# Changes to a minibinder against probable pectate lyase F

The target is probable pectate lyase F from Ditylenchus destructor.

Target sequence: MKMERREDAATFKGDANATYLVTGGGAKNASDKVFQHNGGGTLTIKDFQVIIFGKLYRSCGNCKENSKNLPRKVIIDTIKATGPALEIAGVNYNYGDSATLKNIQISDDVEEICAYYEGNNNGAEPPVKAQFGPTQDGDGTYCIYKKSDIESS

Starting minibinder: DDSSKTAKITLKQGNVTLSMSGNSTISFEGLTIEMDTKSAEPGKVKKKYSSKSEDLKKKMAEALKEKGVEVNEDGTFIVDVDKNKDLVVTVKEQ

Folding the sequences together gives this model.
């Protein structure tokens, strides 16, 4: 086992029209974030397995390039998430981000499905504004899912 | 219809498939891929990859060559959007 402090499995930086697809495979023992979205555009994660992680997806909360002109969208479709884990998706409500989740299988120790934060562009730690768990619907605007999209195992 | 705006590149490595479209950069497992949709000629898209691993750079160049794409020494290459809507490159770990 490597004791390195690492390492996002992937990072994505593009303009507002960029699109990305990650399908298949998995990650485990991610120290912080598996997928970090530093630019704009839409990332789809499909048919993916993640084990022991902080967050599966996080749009950058404090990148210098953060602005309302670089919204981030994530679509998380059909994953198996095995905790311990803090949250599957984190987005910044004040930059037009959103996360849409469906077909989400989790273990008991996945704490939150989605959270939204107040992001900034100055490196400061973004405060969390809302969190939504496996037995809750998301808010429908930033955290877009229903509890029926979540299956515990 | 977005066929005239971007060329899609798909990388397959092990069980993971990564696809990207649009002007962007992905970093994944030591491989960085930049896509610049602003081309030097109509119907073409300039792309570039880089890595700190010489082995990964060689494997990427070989995989692109198998698809008929020559890669310059600086990691740049040109994709003809009219001939390839999707460029699928498989990089295998031995």
């Amino acid at each position: 086992m490597k004791m390195e402090r690492r390492e996002d499995a992937a990072t994505f930086k593009g303009d507002a029209n960029a699109t990305y697809l990650v399908t298949g495979g998995g990650a485990k023992n991610a120290s912080d974030k598996v997928f970090q979205h530093n630019g704009g555009g839409t990332l789809t994660i499909k048919d993916f397995q993640v084990i022991i992680f902080g967050k599966l997806y996080r749009s950058c909360g404090n990148c210098k390039e953060n602005s309302k002109n670089l919204p981030r969208k994530v679509i998380i479709d059909t994953i198996k998430a095995t905790g311990p884990a803090l949250e599957i998706a984190g987005v910044n409500y004040n930059y037009g981000d959103s996360a849409t989740l469906k077909n989400i299988q989790i273990s008991d120790d996945v704490e939150e499905i989605c959270a939204y934060y107040e992001g900034n562009n100055n490196g400061a730690e973004p405060p969390v504004k809302a969190q939504f768990g496996p037995t809750q619907d998301g808010d429908g605007t930033y955290c877009i899912y229903k509890k029926s999209d979540i299956e515990s195992s | 219809d977005d066929s005239s705006k971007t060329a899609k590149i798909t990388l397959k490595q092990g069980n993971v498939t990564l696809s990207m479209s649009g002007n962007s950069t992905i970093s994944f497992e030591g491989l960085t891929i930049e896509m610049d949709t602003k081309s030097a000629e109509p119907g073409k898209v300039k792309k570039k990859y880089s890595s700190k691993s010489e082995d990964l750079k060689k494997k990427m160049a070989e995989a692109l060559k198998e698809k008929g794409v020559e890669v310059n020494e600086d990691g740049t290459f040109i994709v003809d959007v009219d001939k390839n809507k999707d460029l699928v490159v498989t990089v295998k770990e031995q």

All structures and binding outcomes here are computational predictions, and none has been measured.

1. N15D/I26S is expected to be a weaker binder than the starting design, which remains the running best. Originally, binder loop residue N15 makes a backbone hydrogen bond with target G25, and I26, in strand 3, lies against target F12 and Y20. The mutant has no reliable pose. A polar serine may suit those aromatic rings poorly, but the new charge at 15 could also be responsible.

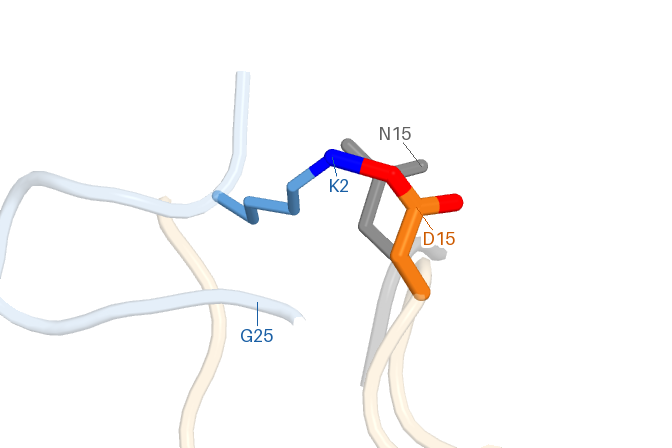
N15D near target K2 and G25, with the old side chain gray, the new one orange and target residues blue, as in all close-ups. Here and below, any dashes link polar atoms that lie close in one sampled model; some don't hold up in repeat predictions, and the text doesn't count them.

2. N84D/E93N underperforms in silico and is dropped. Both changes fall in binder loops that have no consistent contact with the target in the starting design. The mutant cannot be placed with confidence, and the known contacts do not explain why.

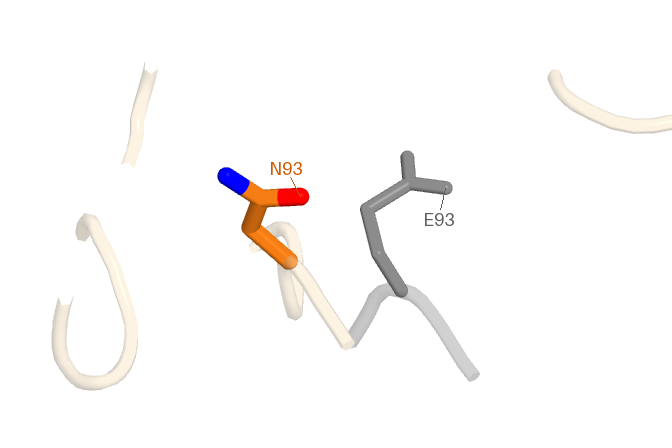
E93N overlaid on the earlier design's pose, with no target residue close enough to draw.

3. L18N/S19H is predicted to impair binding and is set aside. In binder strand 2, L18 grazes target L21 and V22, while S19 pairs with the backbone of L21. No dependable pose emerges for the mutant. Losing a hydrophobic side chain or adding a ring could disturb this pairing, and the two effects cannot be separated.

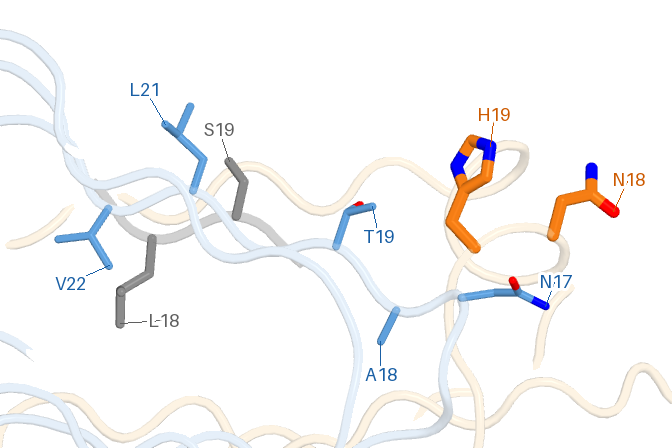
L18N/S19H overlaid on the earlier design's pose, beside target N17, A18, T19, L21 and V22.

4. With S27W, the modelled interface deteriorates, so the starting design stays. S27, in binder strand 3, makes a backbone hydrogen bond with target T11, whereas the mutant's placement is uncertain. Tryptophan offers the same backbone groups, which suggests that its bulky ring is hard to accommodate here.

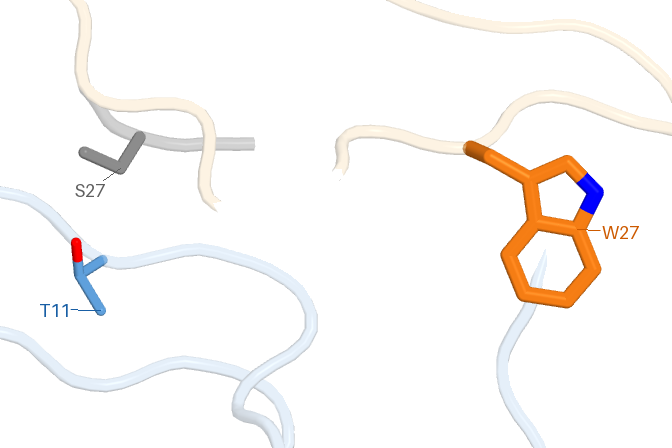
S27W overlaid on the earlier design's pose, next to target T11.

5. E29R is expected to be a much stronger binder and becomes the running best. In the loop after binder strand 3, E29 only brushes target A9. Arginine forms a salt bridge with target D8, although it also approaches the like charge of target R5. This stretch of the target includes the acidic E4, E7 and D8, so removing a negative charge may matter as much as the new bridge.

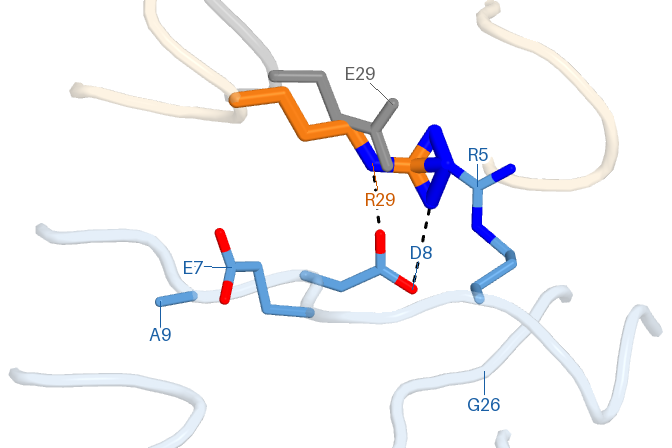
E29R with target R5, E7, D8, A9 and G26.

6. F28L/E93R is predicted to be harmful and is not kept. At position 28 in binder strand 3, leucine rests on target A10 as phenylalanine did. In the running best, binder E93 lies against target R5 and forms a salt bridge with it; arginine loses both interactions. Binder L18 also loses contact with target V22. The charge reversal is a plausible cause, though the smaller side chain at 28 may contribute.

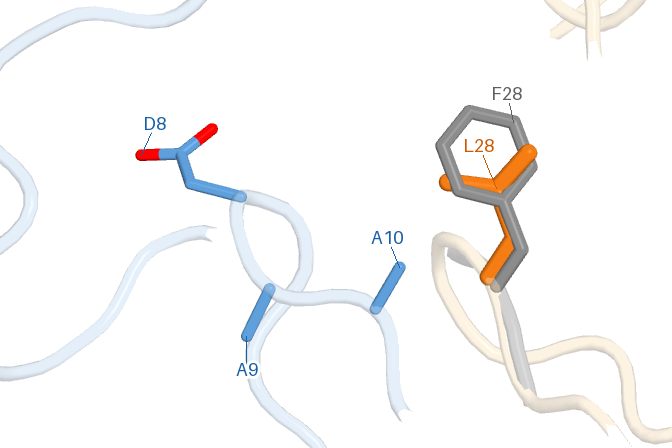
F28L beside target D8, A9 and A10.

7. L18K/R29T underperforms by a wide margin in silico, leaving E29R as the running best. The changes remove binder L18, which sits against target V22, and R29, which bridges to target D8. The mutant finds no convincing pose. Lysine probably fits poorly beside a hydrophobic valine, and threonine is short and uncharged, but neither change is tested alone.

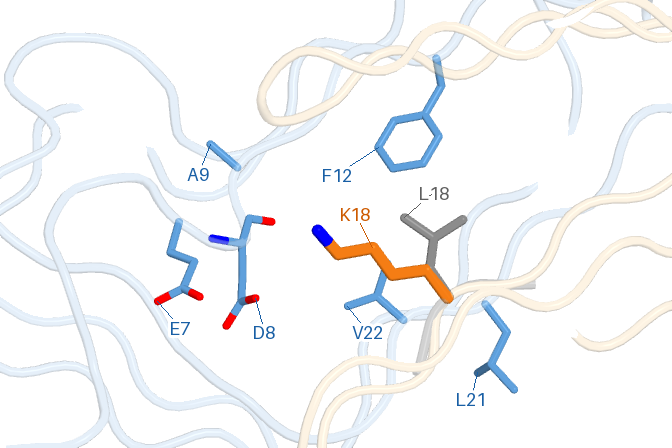
L18K with target E7, D8, A9, F12, L21 and V22.

8. N15L/F28R is expected to be a weaker binder and is discarded. Binder position 15 trades its backbone hydrogen bond with target G25 for glancing contact with T23, G24 and G25. R28 retains contact with target A10, adds contact with A9 and hydrogen-bonds to the A9 backbone. These gains may fail to repay the loss of the bond at 15 or the ring at 28.

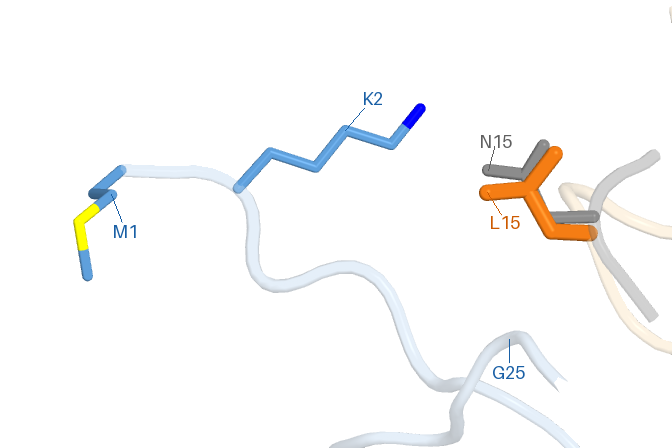
N15L near target M1, K2 and G25.

9. T25D is predicted to impair binding, so T25 stays. In binder strand 3, aspartate preserves the backbone hydrogen bond with target K13 and also leans against that lysine, without forming a salt bridge. Elsewhere, binder S21 gains a hydrogen bond to target T19, and R29 settles against target D8. The contacts do not explain the decline, though aspartate's general reluctance to form strands might.

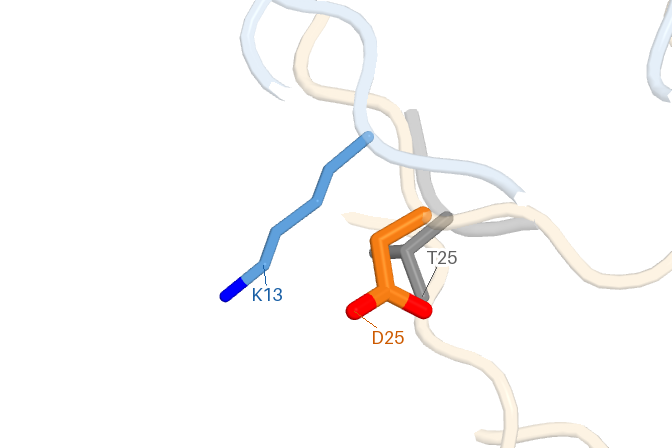
T25D beside target K13.

10. N15H/I26Y makes the modelled interface deteriorate sharply and is not carried forward. The running best has the binder N15 backbone bonded to target G25 and I26 against target F12 and Y20, but the mutant has no trustworthy pose. Tyrosine may crowd the target's rings, although histidine at 15 could share the blame.

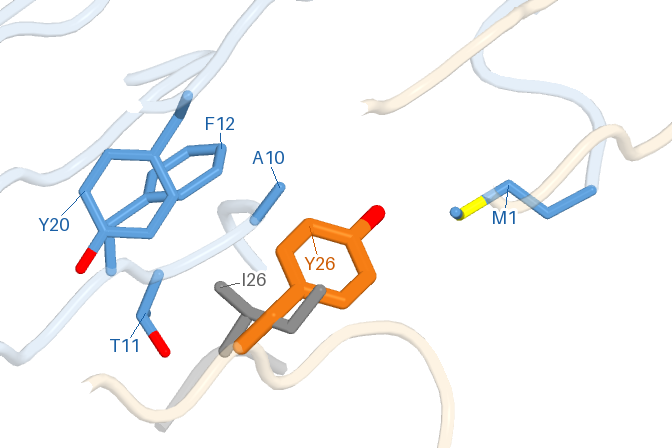
I26Y with target M1, A10, T11, F12 and Y20.

11. T17H/N23Y is expected to be a far weaker binder, and the running best is unchanged. In binder strand 2, H17 keeps threonine's backbone bond and packing with target T23. In strand 3, Y23 keeps the backbone bond with target D15. Binder S21 gains a hydrogen bond to target T19, while L18 loses contact with target V22. Such modest shifts do not account for so large a drop.

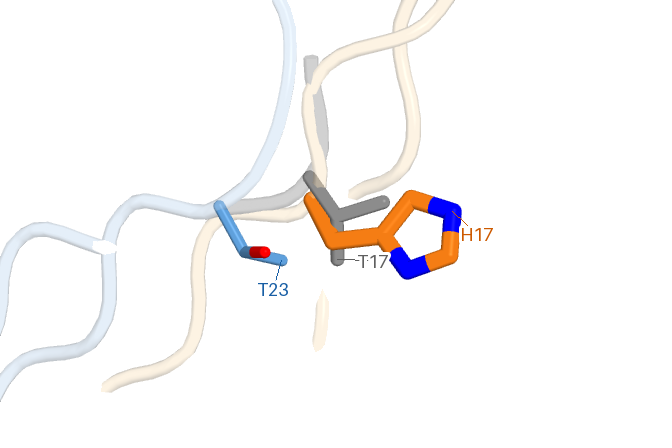
T17H next to target T23.

12. I26A/S53N outperforms the running best in silico and replaces it, joining E29R. Binder A26 still touches target F12 but no longer reaches Y20, and loop position 53 has no lasting target contact before or after. Binder S21 gains a hydrogen bond to target T19, and L18 leaves target V22. A small nonpolar side chain may let the strands sit together more comfortably, which would fit the results with serine and tyrosine. However, position 26 never changes alone.

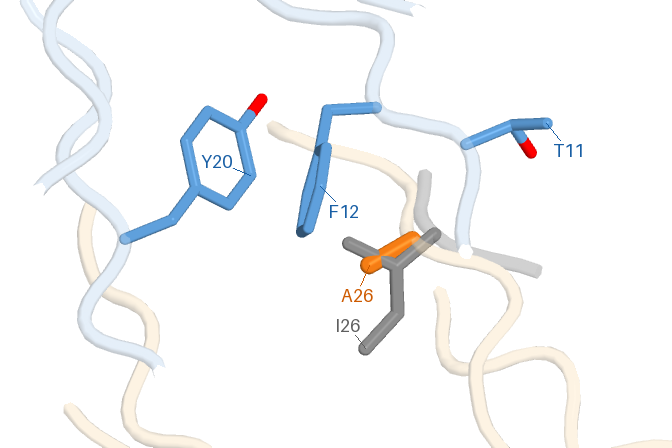
I26A beside target T11, F12 and Y20.

13. R29S is predicted to be harmful, so arginine is retained. In the current running best, binder R29 only skims target E7, D8 and A9, and serine makes no persistent contact at all. Binder F28 gains contact with target V22. Even without a fixed salt bridge, a long polar side chain may suit this acidic stretch better than a short one.

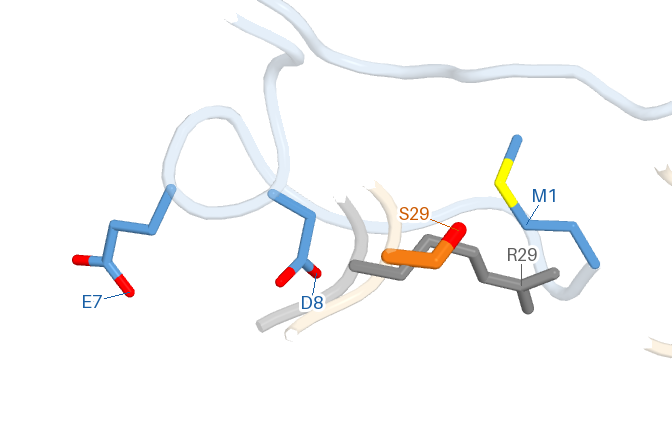
R29S with target M1, E7 and D8.

14. T25S is predicted to be harmless but brings no clear gain, so it is not adopted. The backbone bond between binder position 25 and target K13 persists. Threonine's methyl group appears dispensable, and the contrast with T25D suggests that a small neutral side chain is what suits this site.

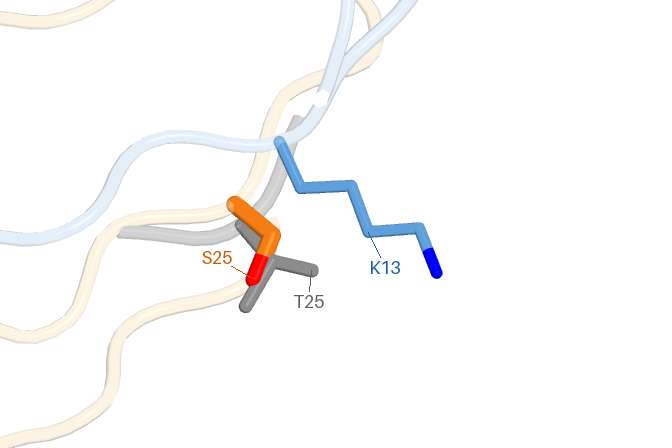
T25S beside target K13.

15. With S21E/K47F, the modelled interface improves, and both changes enter the running best. In binder strand 2, E21 keeps the backbone bond with target T19 but loses serine's additional hydrogen bond to it. Position 47, in strand 5, makes no regular target contact as either residue. Binder F28 gains contact with target V22, but it also did so in R29S, so the contacts leave the benefit unexplained. Neither change can be credited alone.

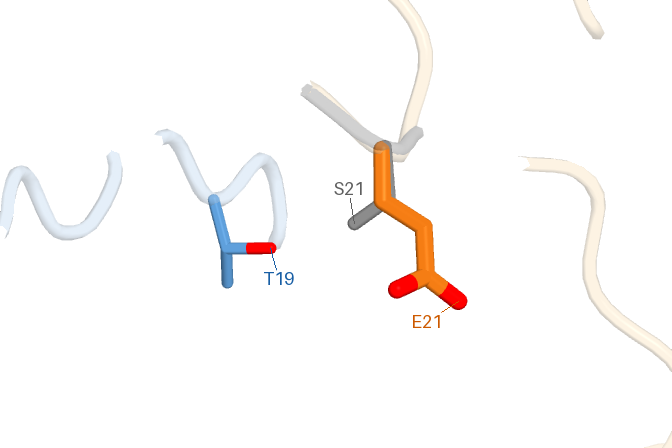
S21E next to target T19.

16. R29Q performs about as well as the running best in silico, and R29 stays. Binder R29 now forms a salt bridge with target E4, while glutamine has no stable target contact. That bridge therefore seems optional in this design. Taken together, the results at 29 suggest a preference for a long polar side chain without negative charge.

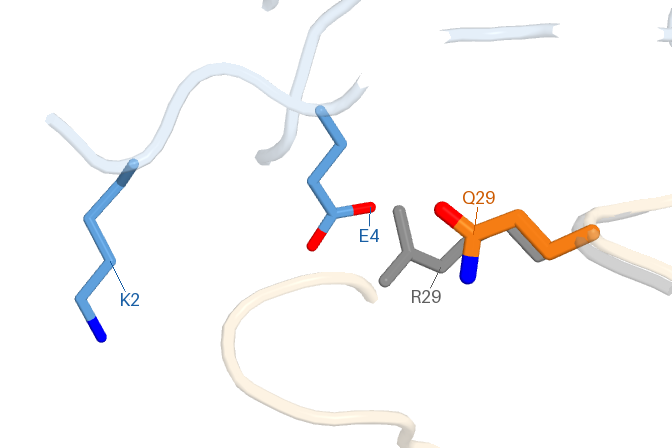
R29Q near target K2 and E4.

17. N23H leaves predicted binding essentially unchanged and is not taken up. Binder H23 keeps the backbone bond and packing with target D15 but loses asparagine's additional hydrogen bond to it. The backbone pairing seems to matter more than that extra bond.

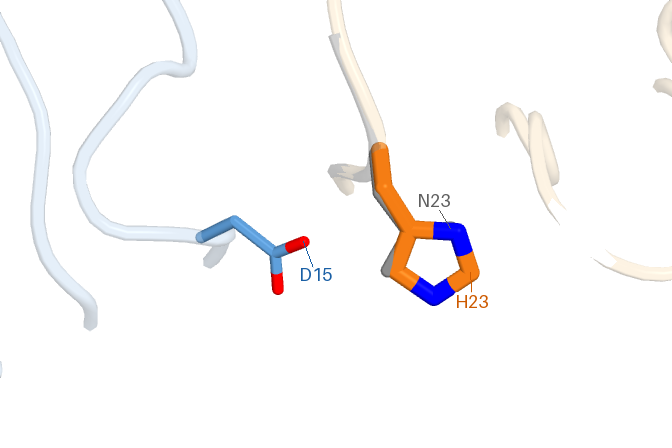
N23H beside target D15.

The best design overall is mutant 15, which carries S21E/I26A/E29R/K47F/S53N. It has a confidently modelled interface and is expected to be a much stronger binder than the starting design.

Final sequence: DDSSKTAKITLKQGNVTLSMEGNSTASFRGLTIEMDTKSAEPGKVKFKYSSKNEDLKKKMAEALKEKGVEVNEDGTFIVDVDKNKDLVVTVKEQ

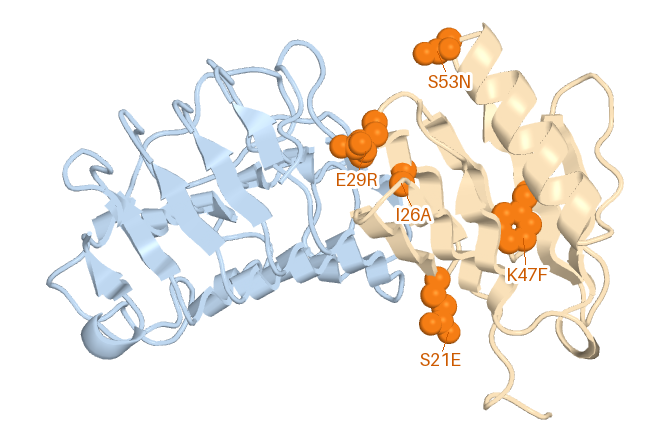
The final complex, with the target pale blue, the binder pale orange and side chains that differ from the start as orange spheres.

For this target, the predictions favor a binder that pairs along two stretches of backbone. Binder positions 17, 19 and 21 hydrogen-bond to target T23, L21 and T19, while positions 23, 25 and 27 do so with target D15, K13 and T11. Small neutral side chains suit 25 and 27, position 23 accepts asparagine or histidine, and 21 accommodates glutamate.

Mostly nonpolar side chains complete the interface. In the final model, binder M20 and S24 lie against target Y20, A26 against F12 and Y20, F28 against A10 and V22, and V16 against G24. At the margins, binder R29 bridges to target E4 and binder K38 to target D15. Position 29 has the clearest single-change evidence, favoring arginine or, in the final design, glutamine.

The predictions argue against glutamate or serine at 29, aspartate at 25 and tryptophan at 27. Paired changes give weaker grounds for keeping N15, T17, L18, S19, F28 and E93, and for avoiding serine or tyrosine at 26.